An aspartate on a strand of the target, a nucleotidyltransferase domain-containing protein from Gammaproteobacteria, sits where acidic and hydrophobic surfaces meet. A nanobody is modelled over this site.

Target sequence: MSISHSQSTAETSSANLALARQIIFDKFKGYSVQVYLFGSHARGNARPTSDIDVGILPAEPLPIGLLAEVRDALFESTIPVNIDLVNLSQTDESFKQHILQEAIVWFD

Starting nanobody: EVQLLESGGGEVQPGGSLRLSCAASGFTVSSYYMSWYRQAPGKQREWVSTILLSGSTYYAESVKGRFTISRDNAKNTLYLQMSSLRAEDTAVYYCAAQDPNTVSPGGADYWGQGTLVTVKP

All structures and outcomes here are computed, so experiments might show different effects on binding. Numbering runs sequentially along each chain and follows no antibody scheme.

That aspartate is Asp84, which forms the target's acidic patch with Asp51 and Asp53. The binder's CDR2 loop covers this patch and the target's hydrophobic Phe38, Val86 and Phe95. CDR1 reaches target Arg71, Leu85 and Val86, CDR3 meets target Arg71 and Gln90, and the framework rests around target Asp92 and the helix that follows.

## Candidate 1: Y33V

What happens when the binder's Tyr33, in CDR1, shrinks to valine?

Y33V ranks worse than the starting design. Tyrosine lies against target Val86 and hydrogen-bonds to target Arg71 and the Leu85 backbone. Valine holds no lasting contact, probably because it is too short to span the gap. Tyr33 stays.

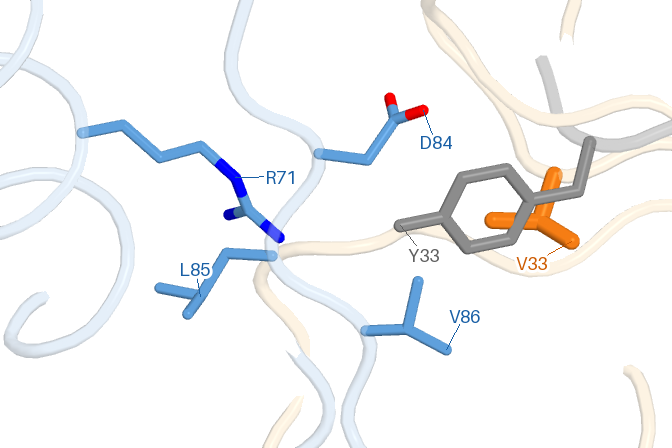
Y33V, with the old side chain in gray, the new one in orange, and target Arg71, Asp84, Leu85 and Val86 in blue. These views use one predicted model apiece and draw its polar contacts as dashes; the text follows the consensus of the predictions, so the two can differ.

## Candidate 2: T50F

How does phenylalanine fare in place of the binder's Thr50, in CDR2?

T50F is expected to hurt, and is dropped. Either side chain touches target Phe95, so the ring finds no new partner, while binder Tyr58 loses its contact with target His98. The added bulk may disturb neighbours that already fit.

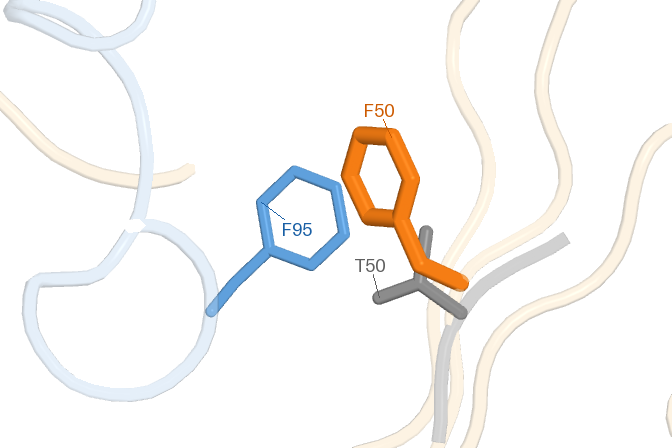
T50F beside target Phe95.

## Candidate 3: G106Y

What if the binder's Gly106, in CDR3, becomes tyrosine?

The design ranks worse with G106Y, so glycine remains. Glycine skims target Gln90, Thr91 and Asp92, whereas tyrosine settles against nothing on the target. The loop may need glycine's small size or backbone freedom here.

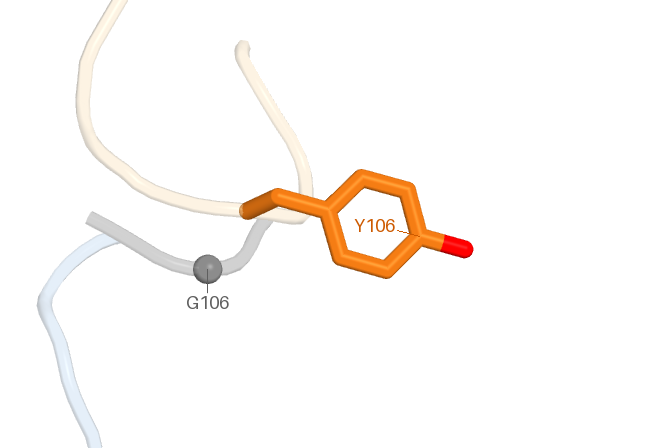
G106Y, with no target residue near enough to be drawn.

## Candidate 4: Y33L

Can leucine stand in for the binder's Tyr33?

Y33L ranks about level with the starting design, which remains the best design so far. Tyrosine's hydrogen bonds disappear, and leucine only brushes target Val86 and Thr91. This suggests that those bonds bring little net benefit, and that leucine's longer reach serves better than valine's.

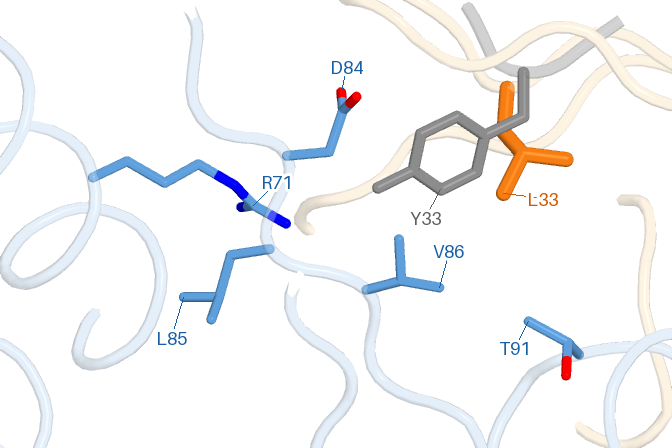
Y33L with target Arg71, Asp84, Leu85, Val86 and Thr91.

## Candidate 5: Y33F

What follows from removing just the hydroxyl of the binder's Tyr33?

Y33F ranks better and becomes the best design so far. The ring still rests on target Val86, although the hydrogen bonds to target Arg71 and the Leu85 backbone are gone. A hydroxyl must shed water to enter an interface, and here its bonds may not repay that cost. Phenylalanine keeps the hydrophobic contact without the expense.

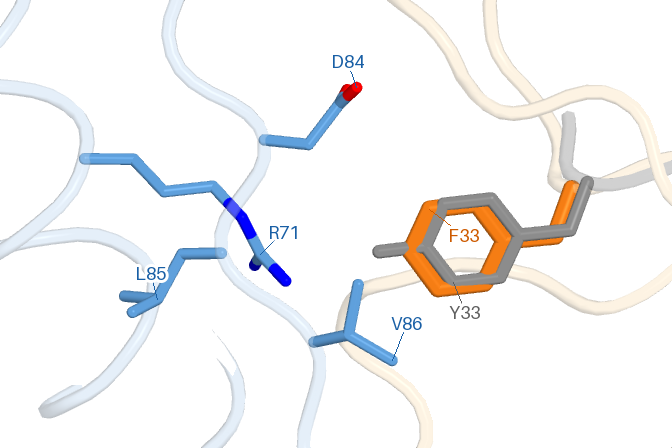
Y33F with target Arg71, Asp84, Leu85 and Val86.

## Candidate 6: Q98Y

With Phe33 carried forward, does tyrosine suit the binder's position 98, in CDR3?

Q98Y ranks worse, and Gln98 stays. Glutamine's hydrogen bond to the backbone of target Gln90 gives way to ring packing against that residue. Elsewhere in the loop, the backbone of binder Asp99 gains a bond to target Gln90, binder Gly107 loses its own, and binder Val103 meets target Leu62. The new contacts apparently fail to compensate for the old arrangement.

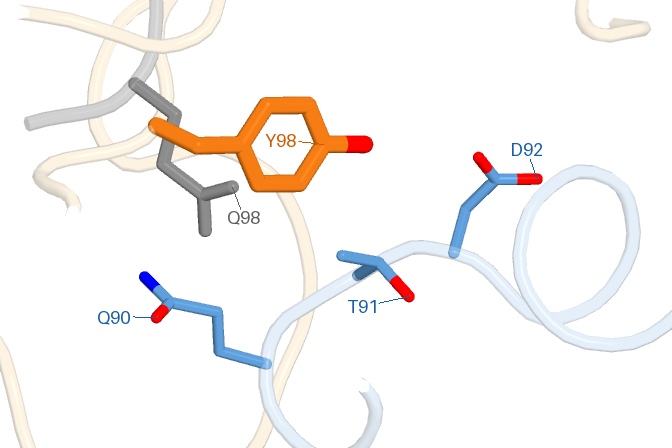
Q98Y beside target Gln90, Thr91 and Asp92.

## Candidate 7: F33W

How does the larger ring of tryptophan compare with the binder's Phe33?

F33W ranks far worse and is discarded. Tryptophan keeps the contact with target Val86 and adds a hydrogen bond to target Asp84. Among several shifts in CDR2, however, binder Ser54 trades hydrogen bonds to target Asp51 and Asp84 for bonding to Asp53, and binder Tyr58 leaves target Gly39. The bigger ring plausibly unsettles CDR2 on the acidic patch.

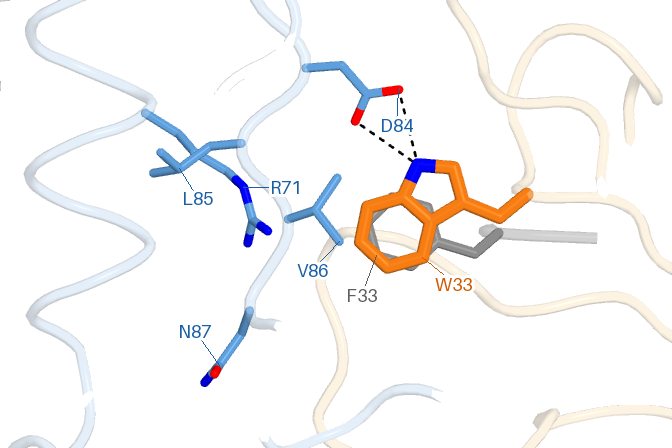
F33W with target Arg71, Asp84, Leu85, Val86 and Asn87.

## Candidate 8: F33T

What about small, polar threonine at the same binder position?

F33T is expected to hurt badly, so Phe33 is retained. Threonine gives up target Val86 without finding another stable partner, and the backbone of binder Leu53 loses its hydrogen bond to target Asp84. As with valine, a short, branched side chain seems unable to fill this space.

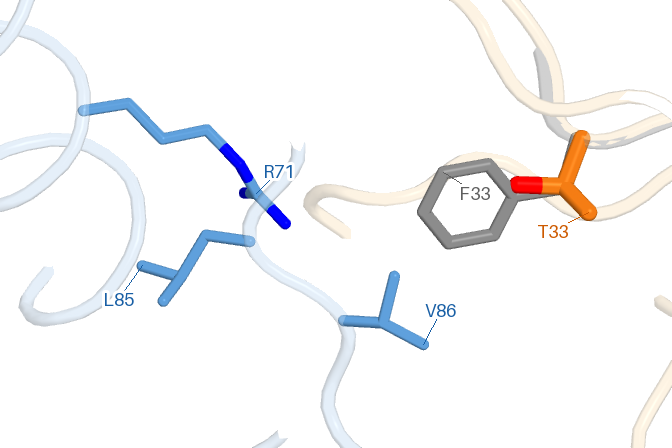
F33T with target Arg71, Leu85 and Val86.

## Candidate 9: P100Q

Does it matter if the binder's Pro100, in CDR3, becomes glutamine?

P100Q ranks worse and is set aside. Both residues hydrogen-bond to target Arg71 through their backbone, so the contacts do not explain the difference. Proline's rigidity may help hold the loop in shape.

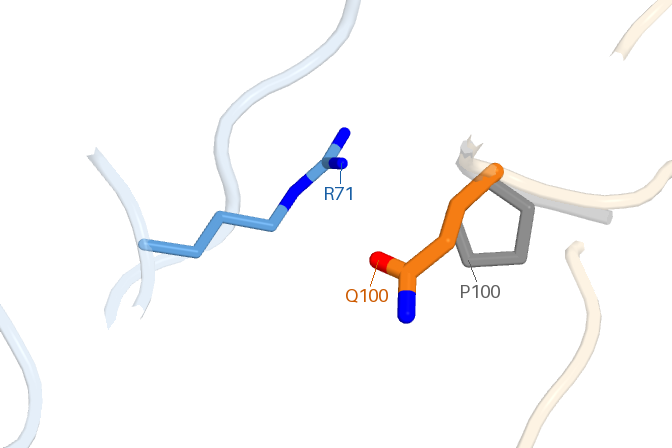
P100Q beside target Arg71.

## Candidate 10: Y58H

What does histidine do in place of the binder's Tyr58, in CDR2?

The substitution Y58H is expected to hurt. Tyrosine nestles among target Phe38, Gly39, Phe95, His98 and Ile99 and hydrogen-bonds to target Asp53. Histidine keeps the aromatic neighbours and bonds to target His98, but loses Gly39, Ile99 and Asp53. The smaller ring probably cannot serve the hydrophobic and acidic surfaces at once. Tyrosine stays.

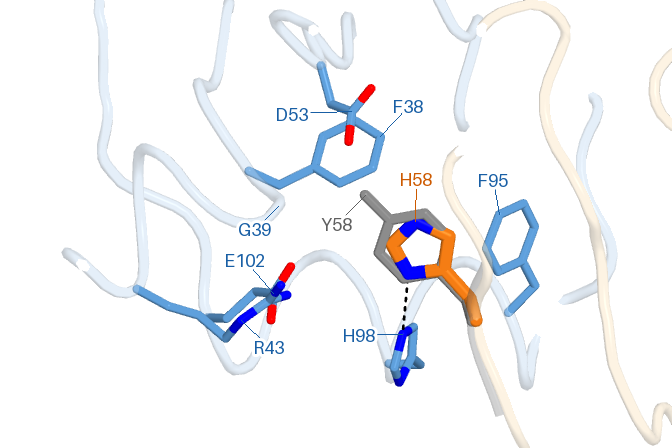
Y58H among target residues including Phe38, Gly39, Asp53, Phe95 and His98.

## Candidate 11: L52I

Is the binder's Leu52, in CDR2, interchangeable with its isomer isoleucine?

No: L52I ranks far worse, and leucine is kept. Leucine fits against target Phe38, Asp84 and Val86, while the isoleucine variant cannot be placed reliably on the target, leaving no new contacts to interpret. Branching closer to the backbone may spoil a snug fit.

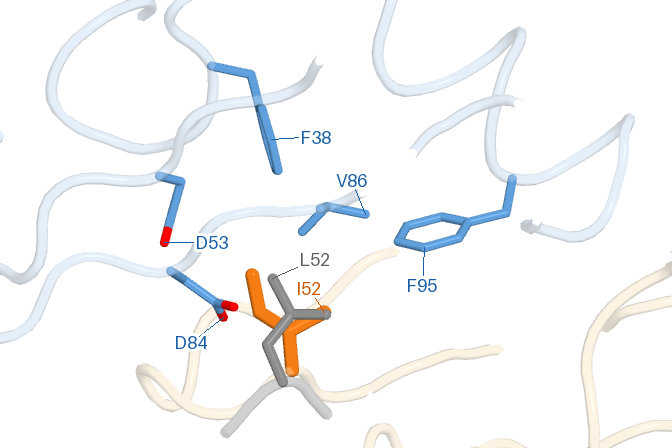
L52I with target Phe38, Asp53, Asp84, Val86 and Phe95.

## Candidate 12: F33R

What happens when positively charged arginine replaces the binder's Phe33?

With F33R the design ranks far worse. Arginine still touches target Val86 and forms a salt bridge with target Asp84, while binder Tyr58 gains contact with target Glu102. Yet binder Leu52 comes away from target Asp84 and Val86, and binder Ser54 switches a hydrogen bond from target Asp51 to Asp53. The salt bridge seems to come at the expense of CDR2's fit, and Phe33 stays.

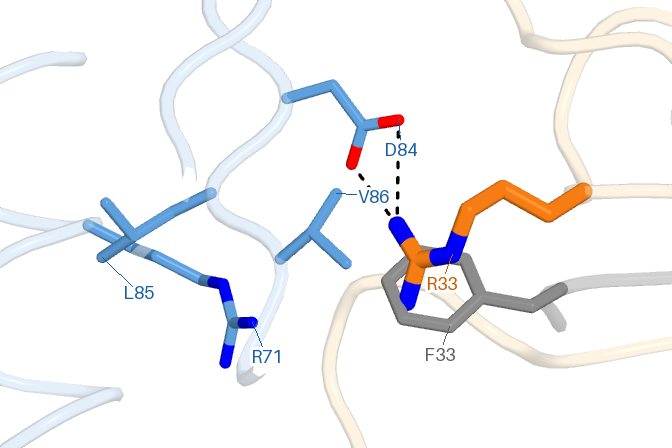
F33R with target Arg71, Asp84, Leu85 and Val86.

## Candidate 13: N101L

How does nonpolar leucine compare with the binder's Asn101, in CDR3?

N101L ranks worse and is not kept. Asparagine hydrogen-bonds to target Arg71, whereas leucine leans on Ala68 of the same helical stretch. So small a hydrophobic contact is probably a poor trade for the polar one.

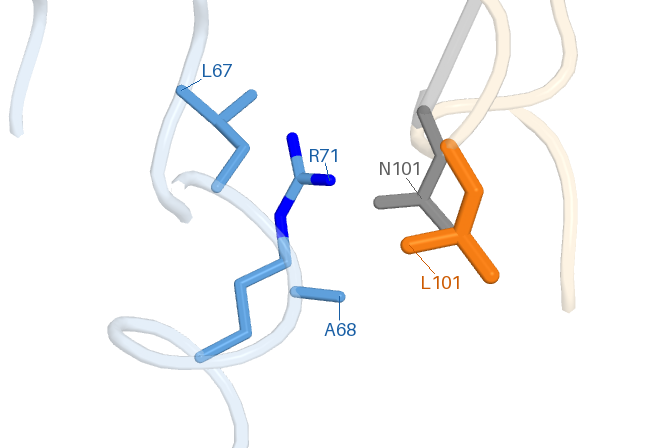
N101L near target Leu67, Ala68 and Arg71.

## Candidate 14: S56R

What if the binder's Ser56, in CDR2, becomes arginine?

S56R is expected to hurt greatly, so serine remains. Serine hydrogen-bonds to target Asp51 and Asp53 in the best design so far, but arginine yields no trustworthy model of the complex. Although its charge complements the patch, it may simply be too large for the space.

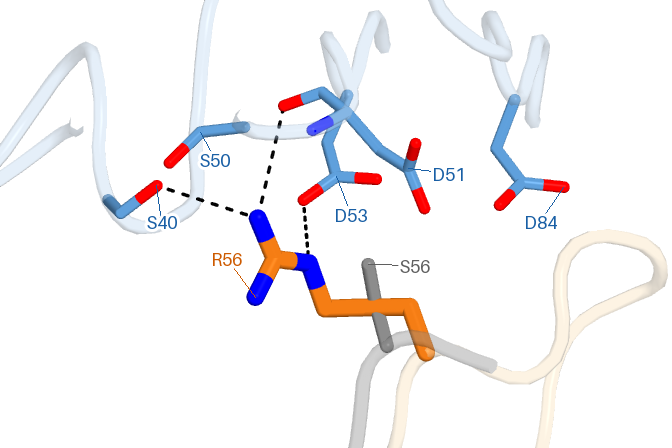
S56R with target Ser40, Ser50, Asp51, Asp53 and Asp84.

## Candidate 15: Y59W

What is the effect of tryptophan in place of the binder's Tyr59, in CDR2?

Y59W leaves the ranking essentially unchanged and is not adopted. Each ring merely grazes target His98, which suggests that this position contributes little to the interface.

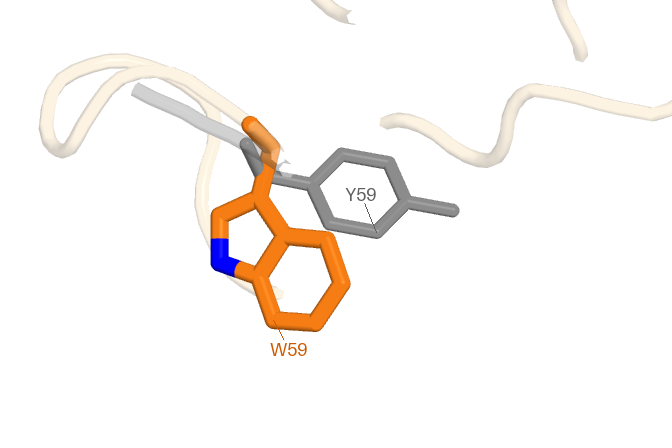
Y59W, with no target residue within drawing distance.

## Candidate 16: V103T

How does the design respond when the binder's Val103, in CDR3, becomes threonine?

V103T is expected to help, and it joins Phe33 in the best design so far. Valine's backbone hydrogen-bonds to target Gln90, while threonine makes only glancing contact there, so the contacts do not account for the gain. A polar side chain of similar shape may be more comfortable at a partly exposed position.

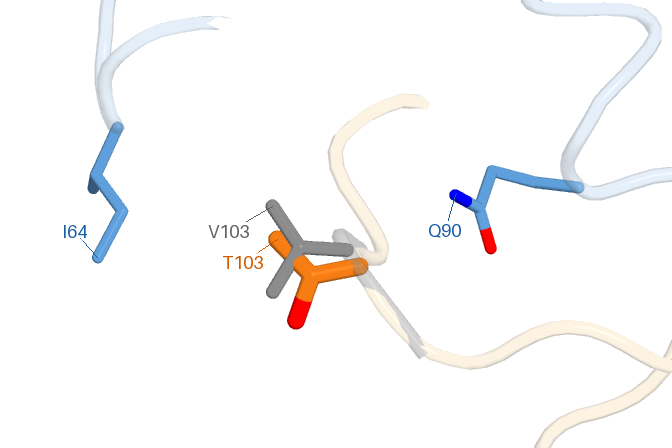
V103T near target Ile64 and Gln90.

## Candidate 17: L53R

Does arginine suit the CDR2 position held by the binder's Leu53?

L53R ranks worse, and leucine stays. The backbone hydrogen bond to target Asp84 survives, but the new positive charge lies close to target Arg71. Binder Leu52 also loses its packing against target Asp84, and binder Ser54 shifts a hydrogen bond from that residue to target Asp53. Charge repulsion and a disturbed CDR2 are both plausible causes.

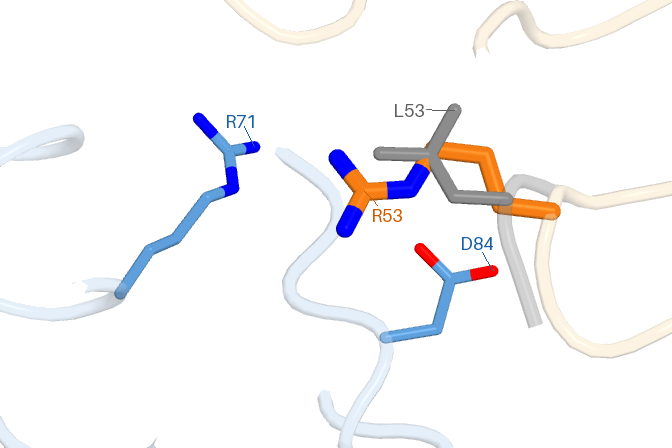
L53R beside target Arg71 and Asp84.

## Candidate 18: T103F

What comes of exchanging the binder's new Thr103 for phenylalanine?

T103F is expected to hurt, so threonine is retained. The ring presses against target Gln90, which threonine hardly reaches, yet the extra contact brings no advantage. Both valine and phenylalanine rank below threonine, consistent with a preference for a small polar residue here.

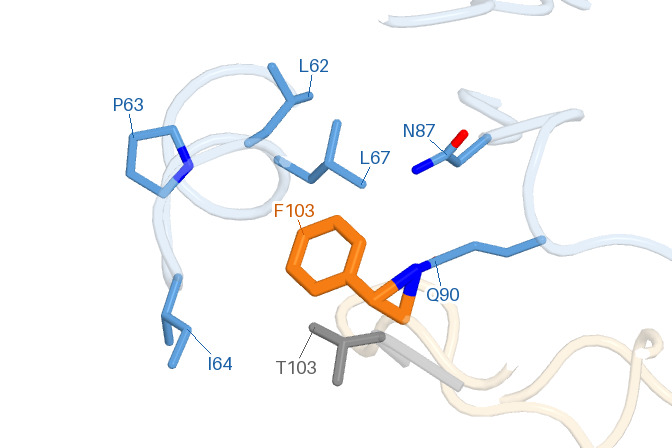
T103F among target residues including Leu62, Ile64, Leu67 and Gln90.

## What this target wants

The best design overall is Y33F+V103T, which ranks better than the start and has a confidently predicted interface.

Final sequence: EVQLLESGGGEVQPGGSLRLSCAASGFTVSSYFMSWYRQAPGKQREWVSTILLSGSTYYAESVKGRFTISRDNAKNTLYLQMSSLRAEDTAVYYCAAQDPNTTSPGGADYWGQGTLVTVKP

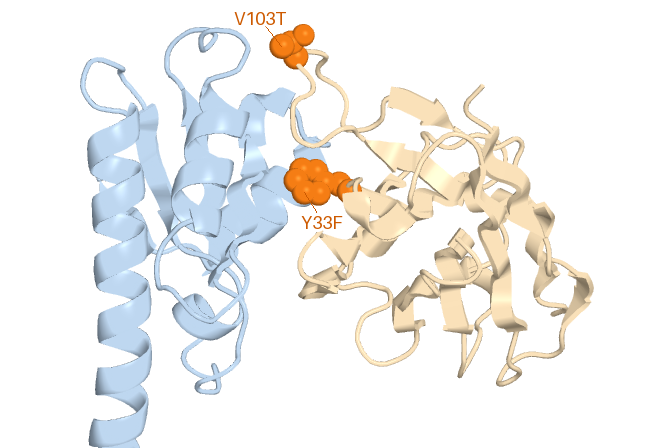
The whole final complex, with the target in pale blue, the binder in pale orange and the Y33F+V103T side chains as orange spheres.

The predictions favor a closely fitted CDR2. On the binder, that means leucine at 52 against target Phe38, Asp84 and Val86, small hydrogen-bonding serines at 54 and 56 facing the aspartates, and tyrosine at 58 linking the hydrophobic surface to target Asp53. Binder Thr50 is preferred to phenylalanine beside target Phe95. The framework's Tyr37 and Trp47 also make contact, but no alternatives are tested there.

At binder position 33, the favored side chain is a plain aromatic ring that reaches target Val86 without disturbing CDR2. Valine and threonine appear too short, while tryptophan and arginine appear disruptive. In CDR3, the predictions favor keeping Gln98 and Gly107 bonded to target Gln90, keeping Pro100 and Asn101 bonded to target Arg71, and having threonine at 103 and glycine at 106.

They disfavor added bulk at most positions tried, as well as arginine at binder positions 33, 53 and 56, despite the acidic patch nearby. In these models, an extra hydrogen bond or salt bridge is worth judging by what happens to the fit of its neighbours.